Fitting a nanobody to a cyanobacterial thioesterase

A protein surface built from strands and loops poses a mixed chemical problem. Its exposed backbone needs hydrogen-bond partners, its nonpolar side chains are best shielded from water, and its charges are costly to cover unless an opposite charge comes along. The site considered here, on a thioesterase from Cyanophyceae, had all three features close together.

The target sequence, which may be one domain of the enzyme: MRETWFIYPVQVYPQDTDYAGVAWHGSYIHWLERARVAWLQGRGLNFSDLVAAGCDLPVVDVAIRYYKPIFLGEEILVKARPRPRQGVRLVWDYELTRQAERVCTATVALAPLERSTGKLYRRLPDLLAQVLDA

The starting nanobody (VHH) sequence: EVQLVESGGGLVQPGRSLTLSCAASGFISSLDAMGWYRQAPGKQRELVALIFADFVRYADSVKGRFTISRDNAKNSIYLQMNSLRPEDTALYYCAKLAAVFEDPEETRADYWGQGTQVTVSS

The predicted pose of the binder on its target:
Amino acid sequence: MRETWFIYPVQVYPQDTDYAGVAWHGSYIHWLERARVAWLQGRGLNFSDLVAAGCDLPVVDVAIRYYKPIFLGEEILVKARPRPRQGVRLVWDYELTRQAERVCTATVALAPLERSTGKLYRRLPDLLAQVLDA
Amino acid sequence: EVQLVESGGGLVQPGRSLTLSCAASGFISSLDAMGWYRQAPGKQRELVALIFADFVRYADSVKGRFTISRDNAKNSIYLQMNSLRPEDTALYYCAKLAAVFEDPEETRADYWGQGTQVTVSS
């Protein structure tokens, strides 16, 4: 069953923009991460729990499509949701909107690793599965 | 830390209008998500409307009749209720939302007011 969109607001600050007041490409990645982290925290998963379990959650793929620029001082809604899980790879879909207009879409994939070995888990650790498969 | 006080409830005839107000104490930013819920006797509390930056949503049962709005300078939100029906009779609560989803069943509140009664009766 596909998850509903989680909605995370962002105010665009000067540090998010270039000289002309246009959001840097890197700022989008930070906003996507903040929305994903907030979703996980709302489901009871804090990153300290992952650290304690020896689980790293690296991003392994990022795809971003820019339709319209985002400017200093604007309010952006980051809509985020996980895809139905297949195996251990975690895929997130995103839509960024400004006043209901879609300005950006993105997909982010993460691959959980066991910190001590640097290897992919053969199956998703229970603490992640409980949050993502609920 | 956040206190929410509703006002504007009352007894009205079907087809009439009411405006509910919610004044917030404490620090409520323009990016905080706010909503109105209602609970009829013996029923579960349901989300009526929410406002969150430029995102506004209504329950299907009130769409087209109710309008939520915000006045950030007054630290307040409002619910304009038009064409009231007996089914709208309930205790109406202002809430600050903790998590907002497009599906209202997934949306959660963490601060509540005490409520204001709206009774729609002949």
């Amino acid at each position: 069953m596909r998850e509903t969109w989680f909605i995370y607001p962002v105010q665009v600050y000067p540090q998010d923009t270039d000289y002309a007041g246009v959001a840097w490409h890197g700022s989008y990645i930070h906003w996507l991460e903040r929305a994903r982290v907030a979703w996980l925290q709302g489901r009871g998963l804090n990153f300290s729990d992952l650290v304690a379990a020896g689980c790293d959650l690296p991003v392994v793929d990022v795809a971003i499509r820019y339709y319209k620029p985002i400017f200093l001082g604007e309010e952006i809604l980051v809509k985020a949701r996980p895809r139905p899980r297949q195996g251990v790879r975690l895929v997130w879909d995103y839509e960024l909107t400004r006043q209901a207009e879609r300005v950006c879409t993105a997909t982010v994939a993460l691959a959980p690793l066991e910190r001590s070995t640097g290897k992919l888990y053969r199956r998703l650790p229970d603490l992640l599965a409980q949050v993502l498969d609920a | 830390e956040v206190q929410l006080v509703e006002s504007g409830g009352g007894l009205v005839q079907p087809g009439r209008s009411l405006t509910l107000s919610c004044a917030a104490s404490g620090f409520i930013s323009s990016l905080d998500a706010m909503g109105w819920y209602r609970q009829a006797p013996g029923k579960q509390r349901e989300l009526v409307a929410l406002i969150f930056a430029d995102f506004v949503r209504y329950a299907d049962s009130v769409k087209g009749r109710f309008t939520i709005s915000r006045d950030n300078a007054k630290n307040s939100i409002y619910l304009q209720m038009n064409s009231l029906r007996p089914e709208d009779t309930a205790l109406y609560y202002c809430a600050k939302l903790a998590a907002v989803f497009e599906d209202p069943e997934e949306t959660r509140a963490d601060y509540w007011g005490q409520g204001t009664q709206v009774t729609v009766s002949s």

Residues are numbered sequentially along each chain, not by an antibody scheme. All structures, and all verdicts on whether a swap improved, reduced or maintained binding, came from computation rather than measurement. Each mutant made one swap in a binding loop (CDR) of the running best, initially the starting nanobody, and was compared with that design.

1. E106R reversed a charge in the binder's CDR3, where the glutamate had rested against target T4. The swap was predicted to strengthen binding, and the mutant became the running best. Arginine kept the T4 contact and formed a salt bridge with target E3. It also came near the target's positive R43, but the new attraction apparently outweighed that repulsion.

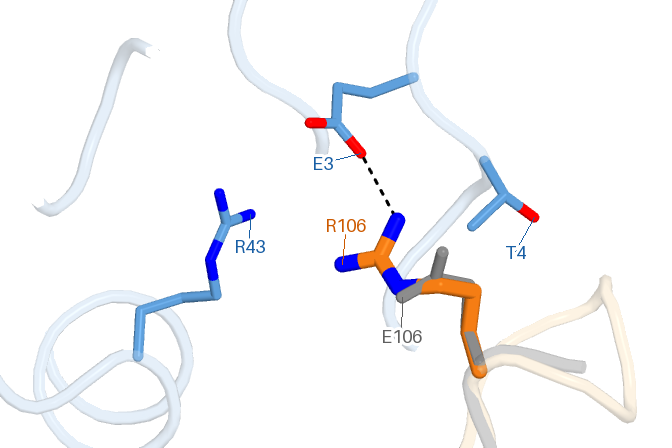
E106R with the old side chain in gray, the new one in orange, and target E3, T4 and R43 in blue. Dashes in these pictures mark polar contacts in a single prediction; only those that persist from model to model count as bonds in the text.

2. F101P put proline in place of a CDR3 ring that lay against target T4, F6 and W39. This mutant was predicted to bind far worse, so F101 stayed. No reliable bound arrangement emerged. Proline lacks both the aromatic ring and a backbone NH, so it may have removed important packing and distorted the loop at once.

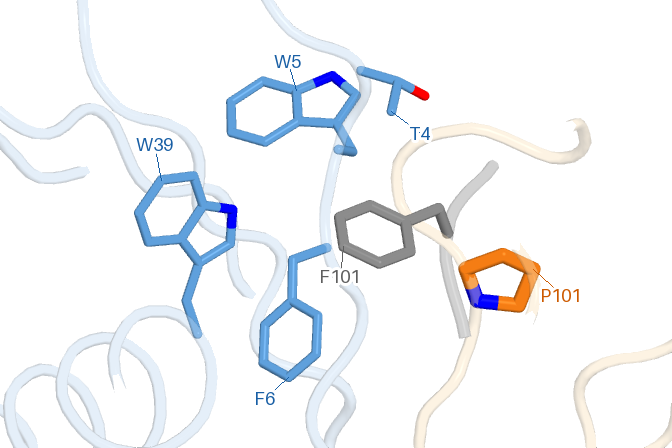
F101P laid onto the earlier design's pose, with target T4, W5, F6 and W39.

3. R106T shortened the binder side chain that paired with target E3 and touched T4. It was computed to be highly unfavorable and was dropped. The nanobody could not be placed on the target with any certainty. Threonine cannot form a salt bridge, which probably contributed, although the size of the loss remained unexplained.

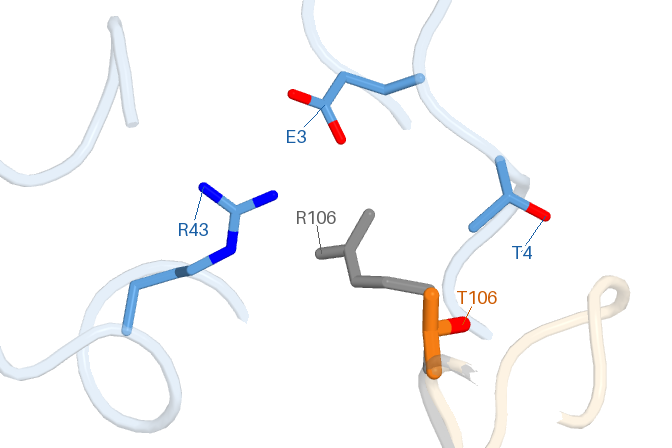
R106T beside target E3, T4 and R43.

4. F55Y added a hydroxyl to a CDR2 ring that covered the target's nonpolar I7 and L77. The swap was predicted to be helpful and was carried forward. Tyrosine touched the same residues as phenylalanine, so the contacts did not account for the gain.

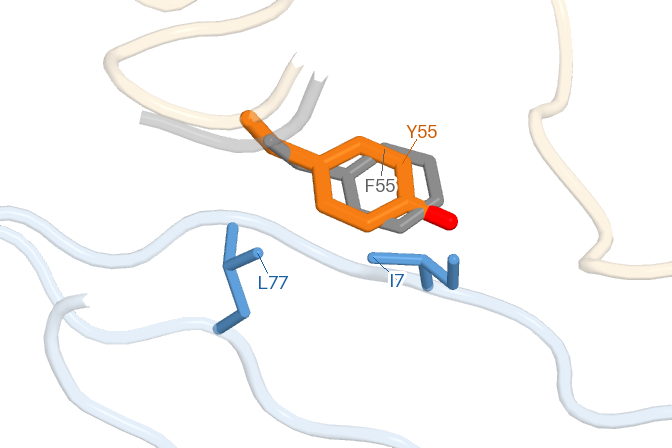
F55Y with target I7 and L77.

5. R106H again replaced the binder arginine that bridged to target E3, lay against T4 and sat near R43. Binding was predicted to weaken, and arginine was retained. Histidine touched T4 but made no salt bridge, while binder R108 gained a hydrogen bond to the backbone of target G42. Neither that bond nor relief from R43 seemed to repay the lost charge pair.

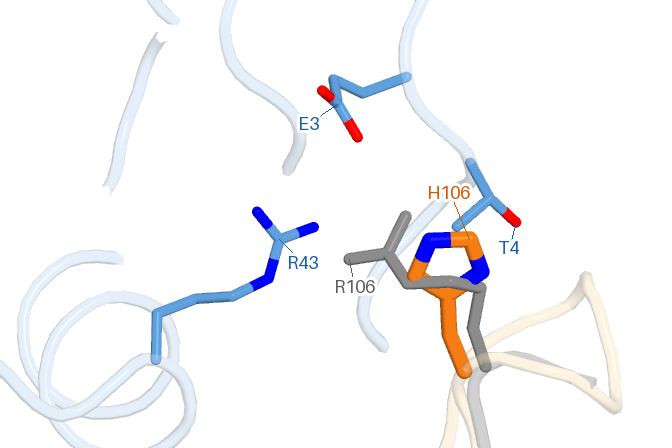
R106H near target E3, T4 and R43.

6. E102T altered a CDR3 glutamate that paired backbone to backbone with target W5, leaned on W5 and I7, and formed a salt bridge with K79. The swap was predicted to destabilize the complex and was not kept. Threonine held on to W5 and added hydrogen bonds to the backbone of target E3 and W5, but lost I7 and K79. Binder R106 also lost its bridge to target E3, and binder R57 came near the like-charged target R2. The poorer charge pairing probably cost more than the new bonds supplied.

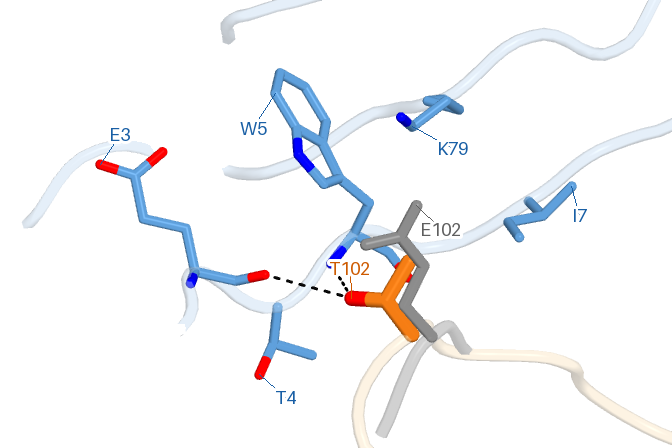
E102T among target E3, T4, W5, I7 and K79.

7. D103T replaced a CDR3 aspartate that touched target T4 and hydrogen-bonded to it through its own backbone. The mutant was predicted to bind worse, leaving D103 in place. Threonine preserved both interactions and even added a hydrogen bond to T4, so the contacts offered no explanation. Aspartate may have better suited the shape of the loop.

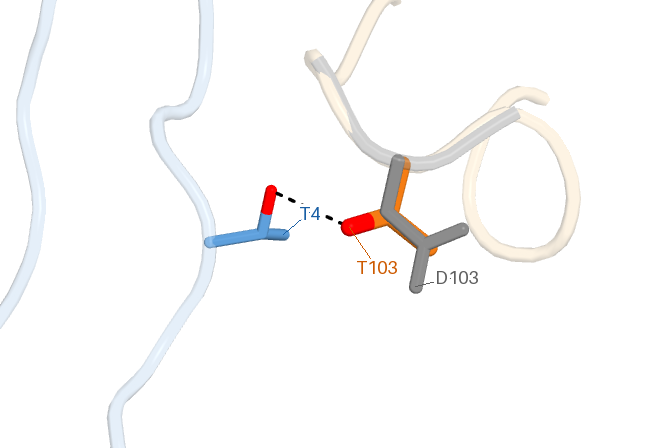
D103T next to target T4.

8. F101E introduced an acid where the binder's phenylalanine met target T4, F6 and W39. It was predicted to weaken binding greatly and was set aside. No dependable model of the complex resulted. A carboxylate is costly to pull out of water and was probably a poor substitute against two aromatic side chains.

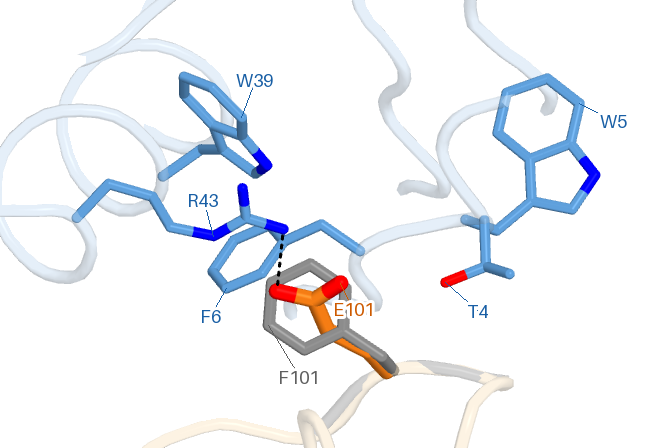
F101E with target T4, W5, F6, W39 and R43.

9. V100I added one carbon to a CDR3 valine that lay against target I7 and shared a backbone hydrogen bond with it. The swap was computed to be unfavorable, and valine stayed. Isoleucine kept both interactions, but binder F52 lost contact with I7. The extra bulk may have crowded the side chains gathered there.

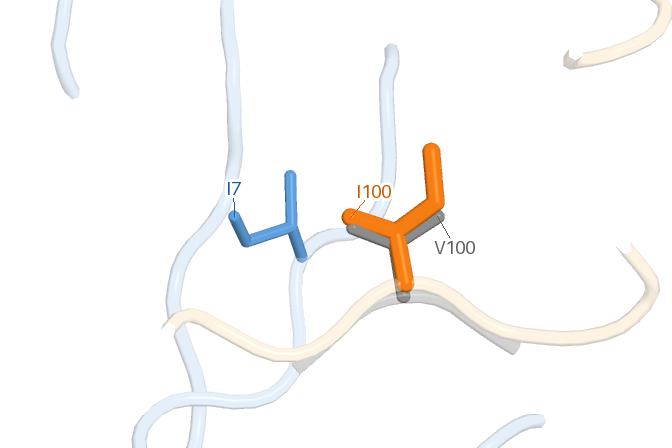
V100I beside target I7.

10. E102D kept the charge but shortened the binder glutamate that contacted target W5 and I7 and bridged to K79. This was predicted to be harmful, so the running best stood. Aspartate retained its W5 contacts and added a hydrogen bond to that residue's backbone, but reached neither I7 nor K79. Target T4 also lost its hydrogen bond with binder D103 and its packing with binder R106. Length evidently mattered here as well as charge.

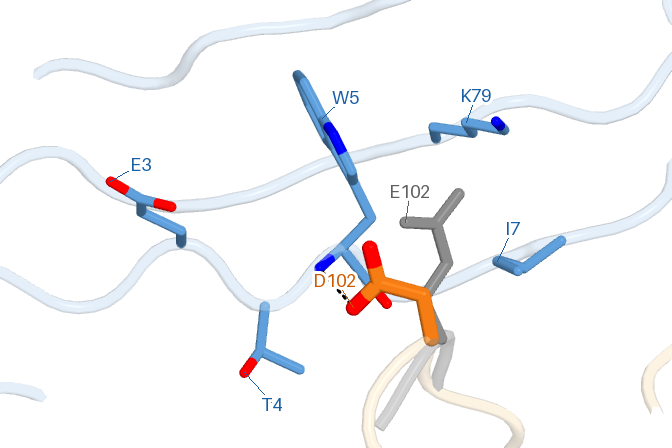
E102D with target E3, T4, W5, I7 and K79.

11. F52V exchanged a CDR2 ring that touched target I7 and P9 for a small branched side chain. The mutant was predicted to bind better and took over as the running best. Valine touched only P9. Binder E102 lost contact with target I7, while binder R108 gained a hydrogen bond to the backbone of target G42. Less bulk may have let the nanobody settle into a more comfortable fit.

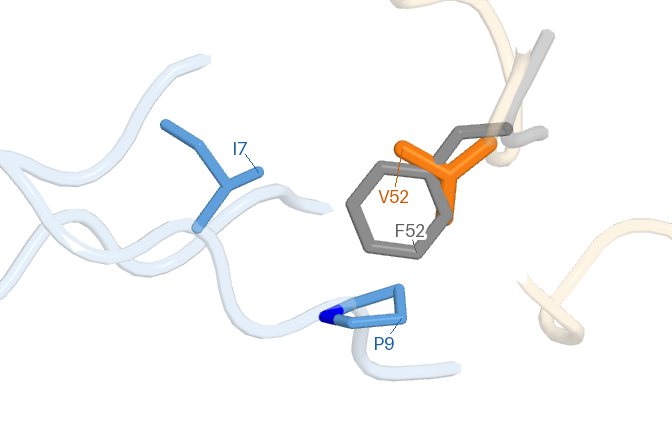
F52V near target I7 and P9.

12. F101L offered a nonpolar but nonaromatic replacement for the binder ring on target T4, F6 and W39. It was predicted to destabilize the complex severely and was discarded. Leucine made a backbone hydrogen bond with target I7 but none of the ring's contacts, and binder D103 and R106 no longer rested against target T4. Together with the proline and glutamate mutants, this suggested that the site needed the ring's size and flat shape.

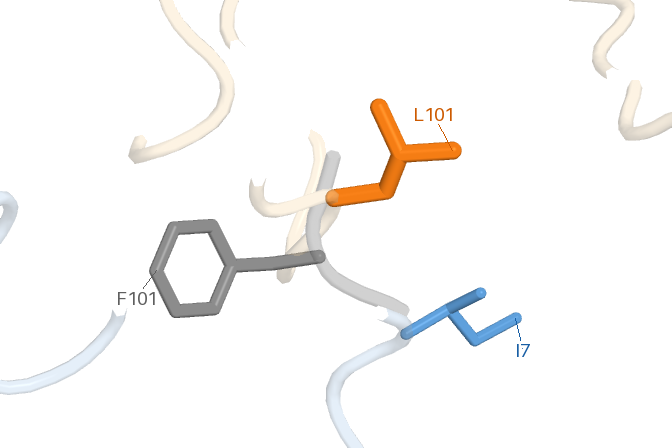
F101L and target I7, with the old binder laid onto the new pose.

13. S30N enlarged a CDR1 serine that hydrogen-bonded to target E75. The swap was predicted to be harmless but no improvement, so serine remained. Asparagine kept the bond and added some packing against E75. Either small polar residue seemed able to do the job.

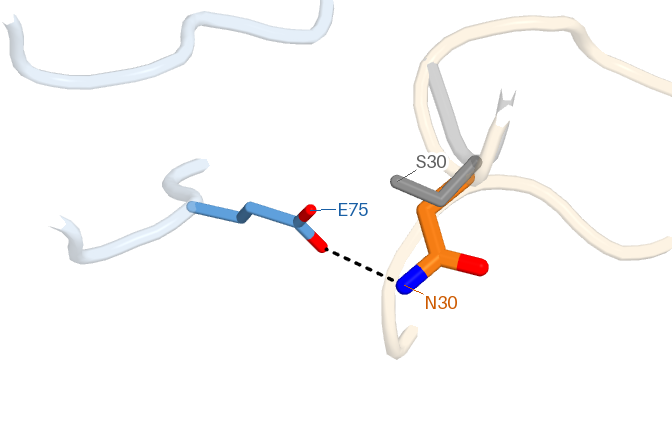
S30N beside target E75.

14. Y55L removed the CDR2 ring that sat on target I7 and L77. Predicted binding was about the same, and tyrosine was kept. Leucine covered the same pair, suggesting that an aromatic ring was optional here. Since leucine has no hydroxyl, that group alone could not readily explain why tyrosine had outranked phenylalanine.

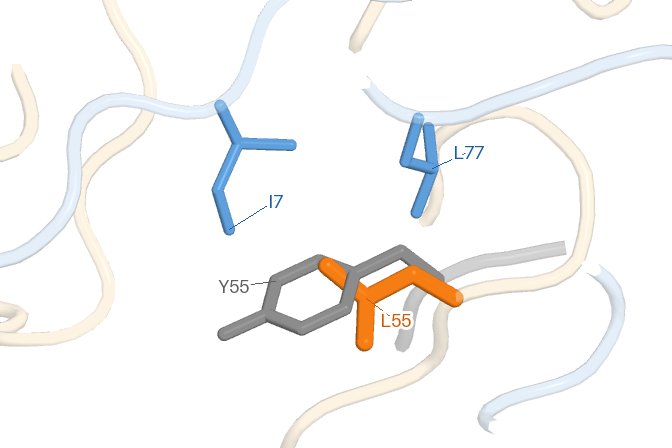
Y55L with target I7 and L77.

15. D54G stripped away a CDR2 side chain that touched target Q99 and hydrogen-bonded to its backbone. The swap was computed to be roughly neutral and was not adopted. Glycine lost Q99 and only grazed target E75. The aspartate's bond may have been worth little more than the bonds to water it displaced.

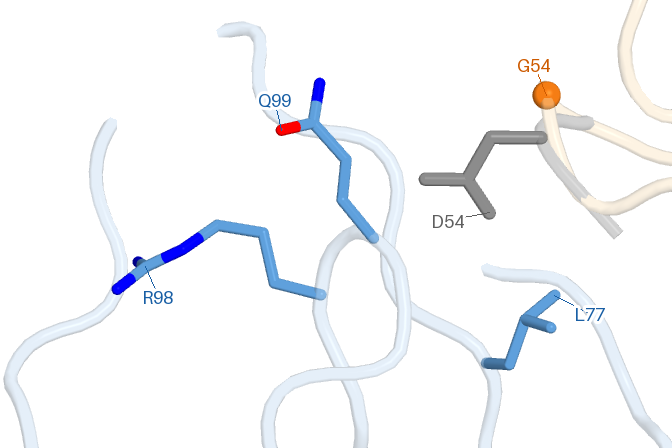
D54G near target L77, R98 and Q99.

16. R57Q neutralized a CDR2 arginine that had no lasting contact with the target. It was predicted to stabilize the complex and joined the running best. Glutamine made no persistent contact either, so no direct interaction explained the gain. One possibility was weaker long-range repulsion from positive target residues such as R2.

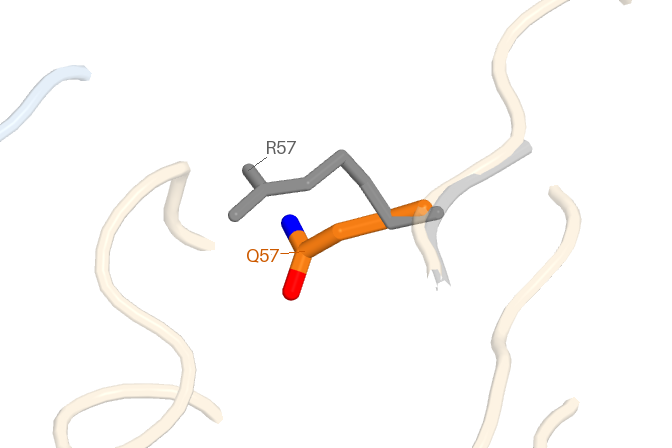
R57Q, with no target residue close enough to be drawn.

17. E102R reversed the charge of the binder glutamate that lay along target W5 and bridged to K79. The mutant was predicted to bind worse, and glutamate stayed. Arginine preserved the backbone bond and packing with W5 but lost the salt bridge. Every replacement at this position had given up K79, making that loss the likeliest shared cause.

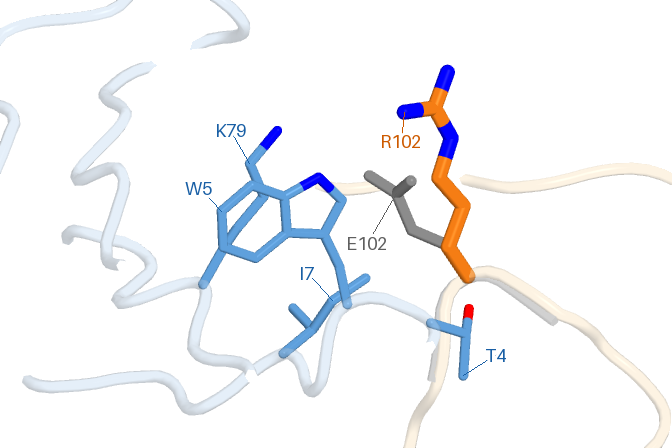
E102R among target T4, W5, I7 and K79.

The best design overall was mutant 16, which combined F52V, F55Y, R57Q and E106R and was predicted to bind far better than the starting nanobody.

Its sequence: EVQLVESGGGLVQPGRSLTLSCAASGFISSLDAMGWYRQAPGKQRELVALIVADYVQYADSVKGRFTISRDNAKNSIYLQMNSLRPEDTALYYCAKLAAVFEDPERTRADYWGQGTQVTVSS

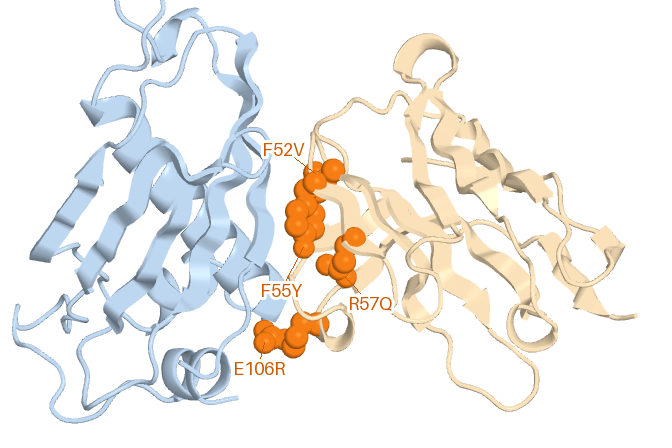
The whole final complex, with the target in pale blue, the binder in pale orange, and the side chains that differ from the start as orange spheres.

For this target, the predictions favored an interface carried by CDR3, with binder positions 100 and 102 pairing their backbones with target I7 and W5. They preferred a compact valine at 100 and, especially, phenylalanine at 101 against target T4, F6 and W39. They also favored long charged side chains: glutamate at 102 to reach target K79, and arginine at 106 to reach target E3. Aspartate was preferred to threonine at 103.

In CDR2, the predictions favored a small nonpolar residue at 52 against target P9, tyrosine or leucine at 55 over target I7 and L77, and neutral glutamine over arginine at 57. Binder positions 30 and 54 tolerated the swaps tried. The changes to avoid, by the same predictions, were removing the ring at 101, adding bulk at 100, and shortening, neutralizing or reversing the charged side chains at 102 and 106.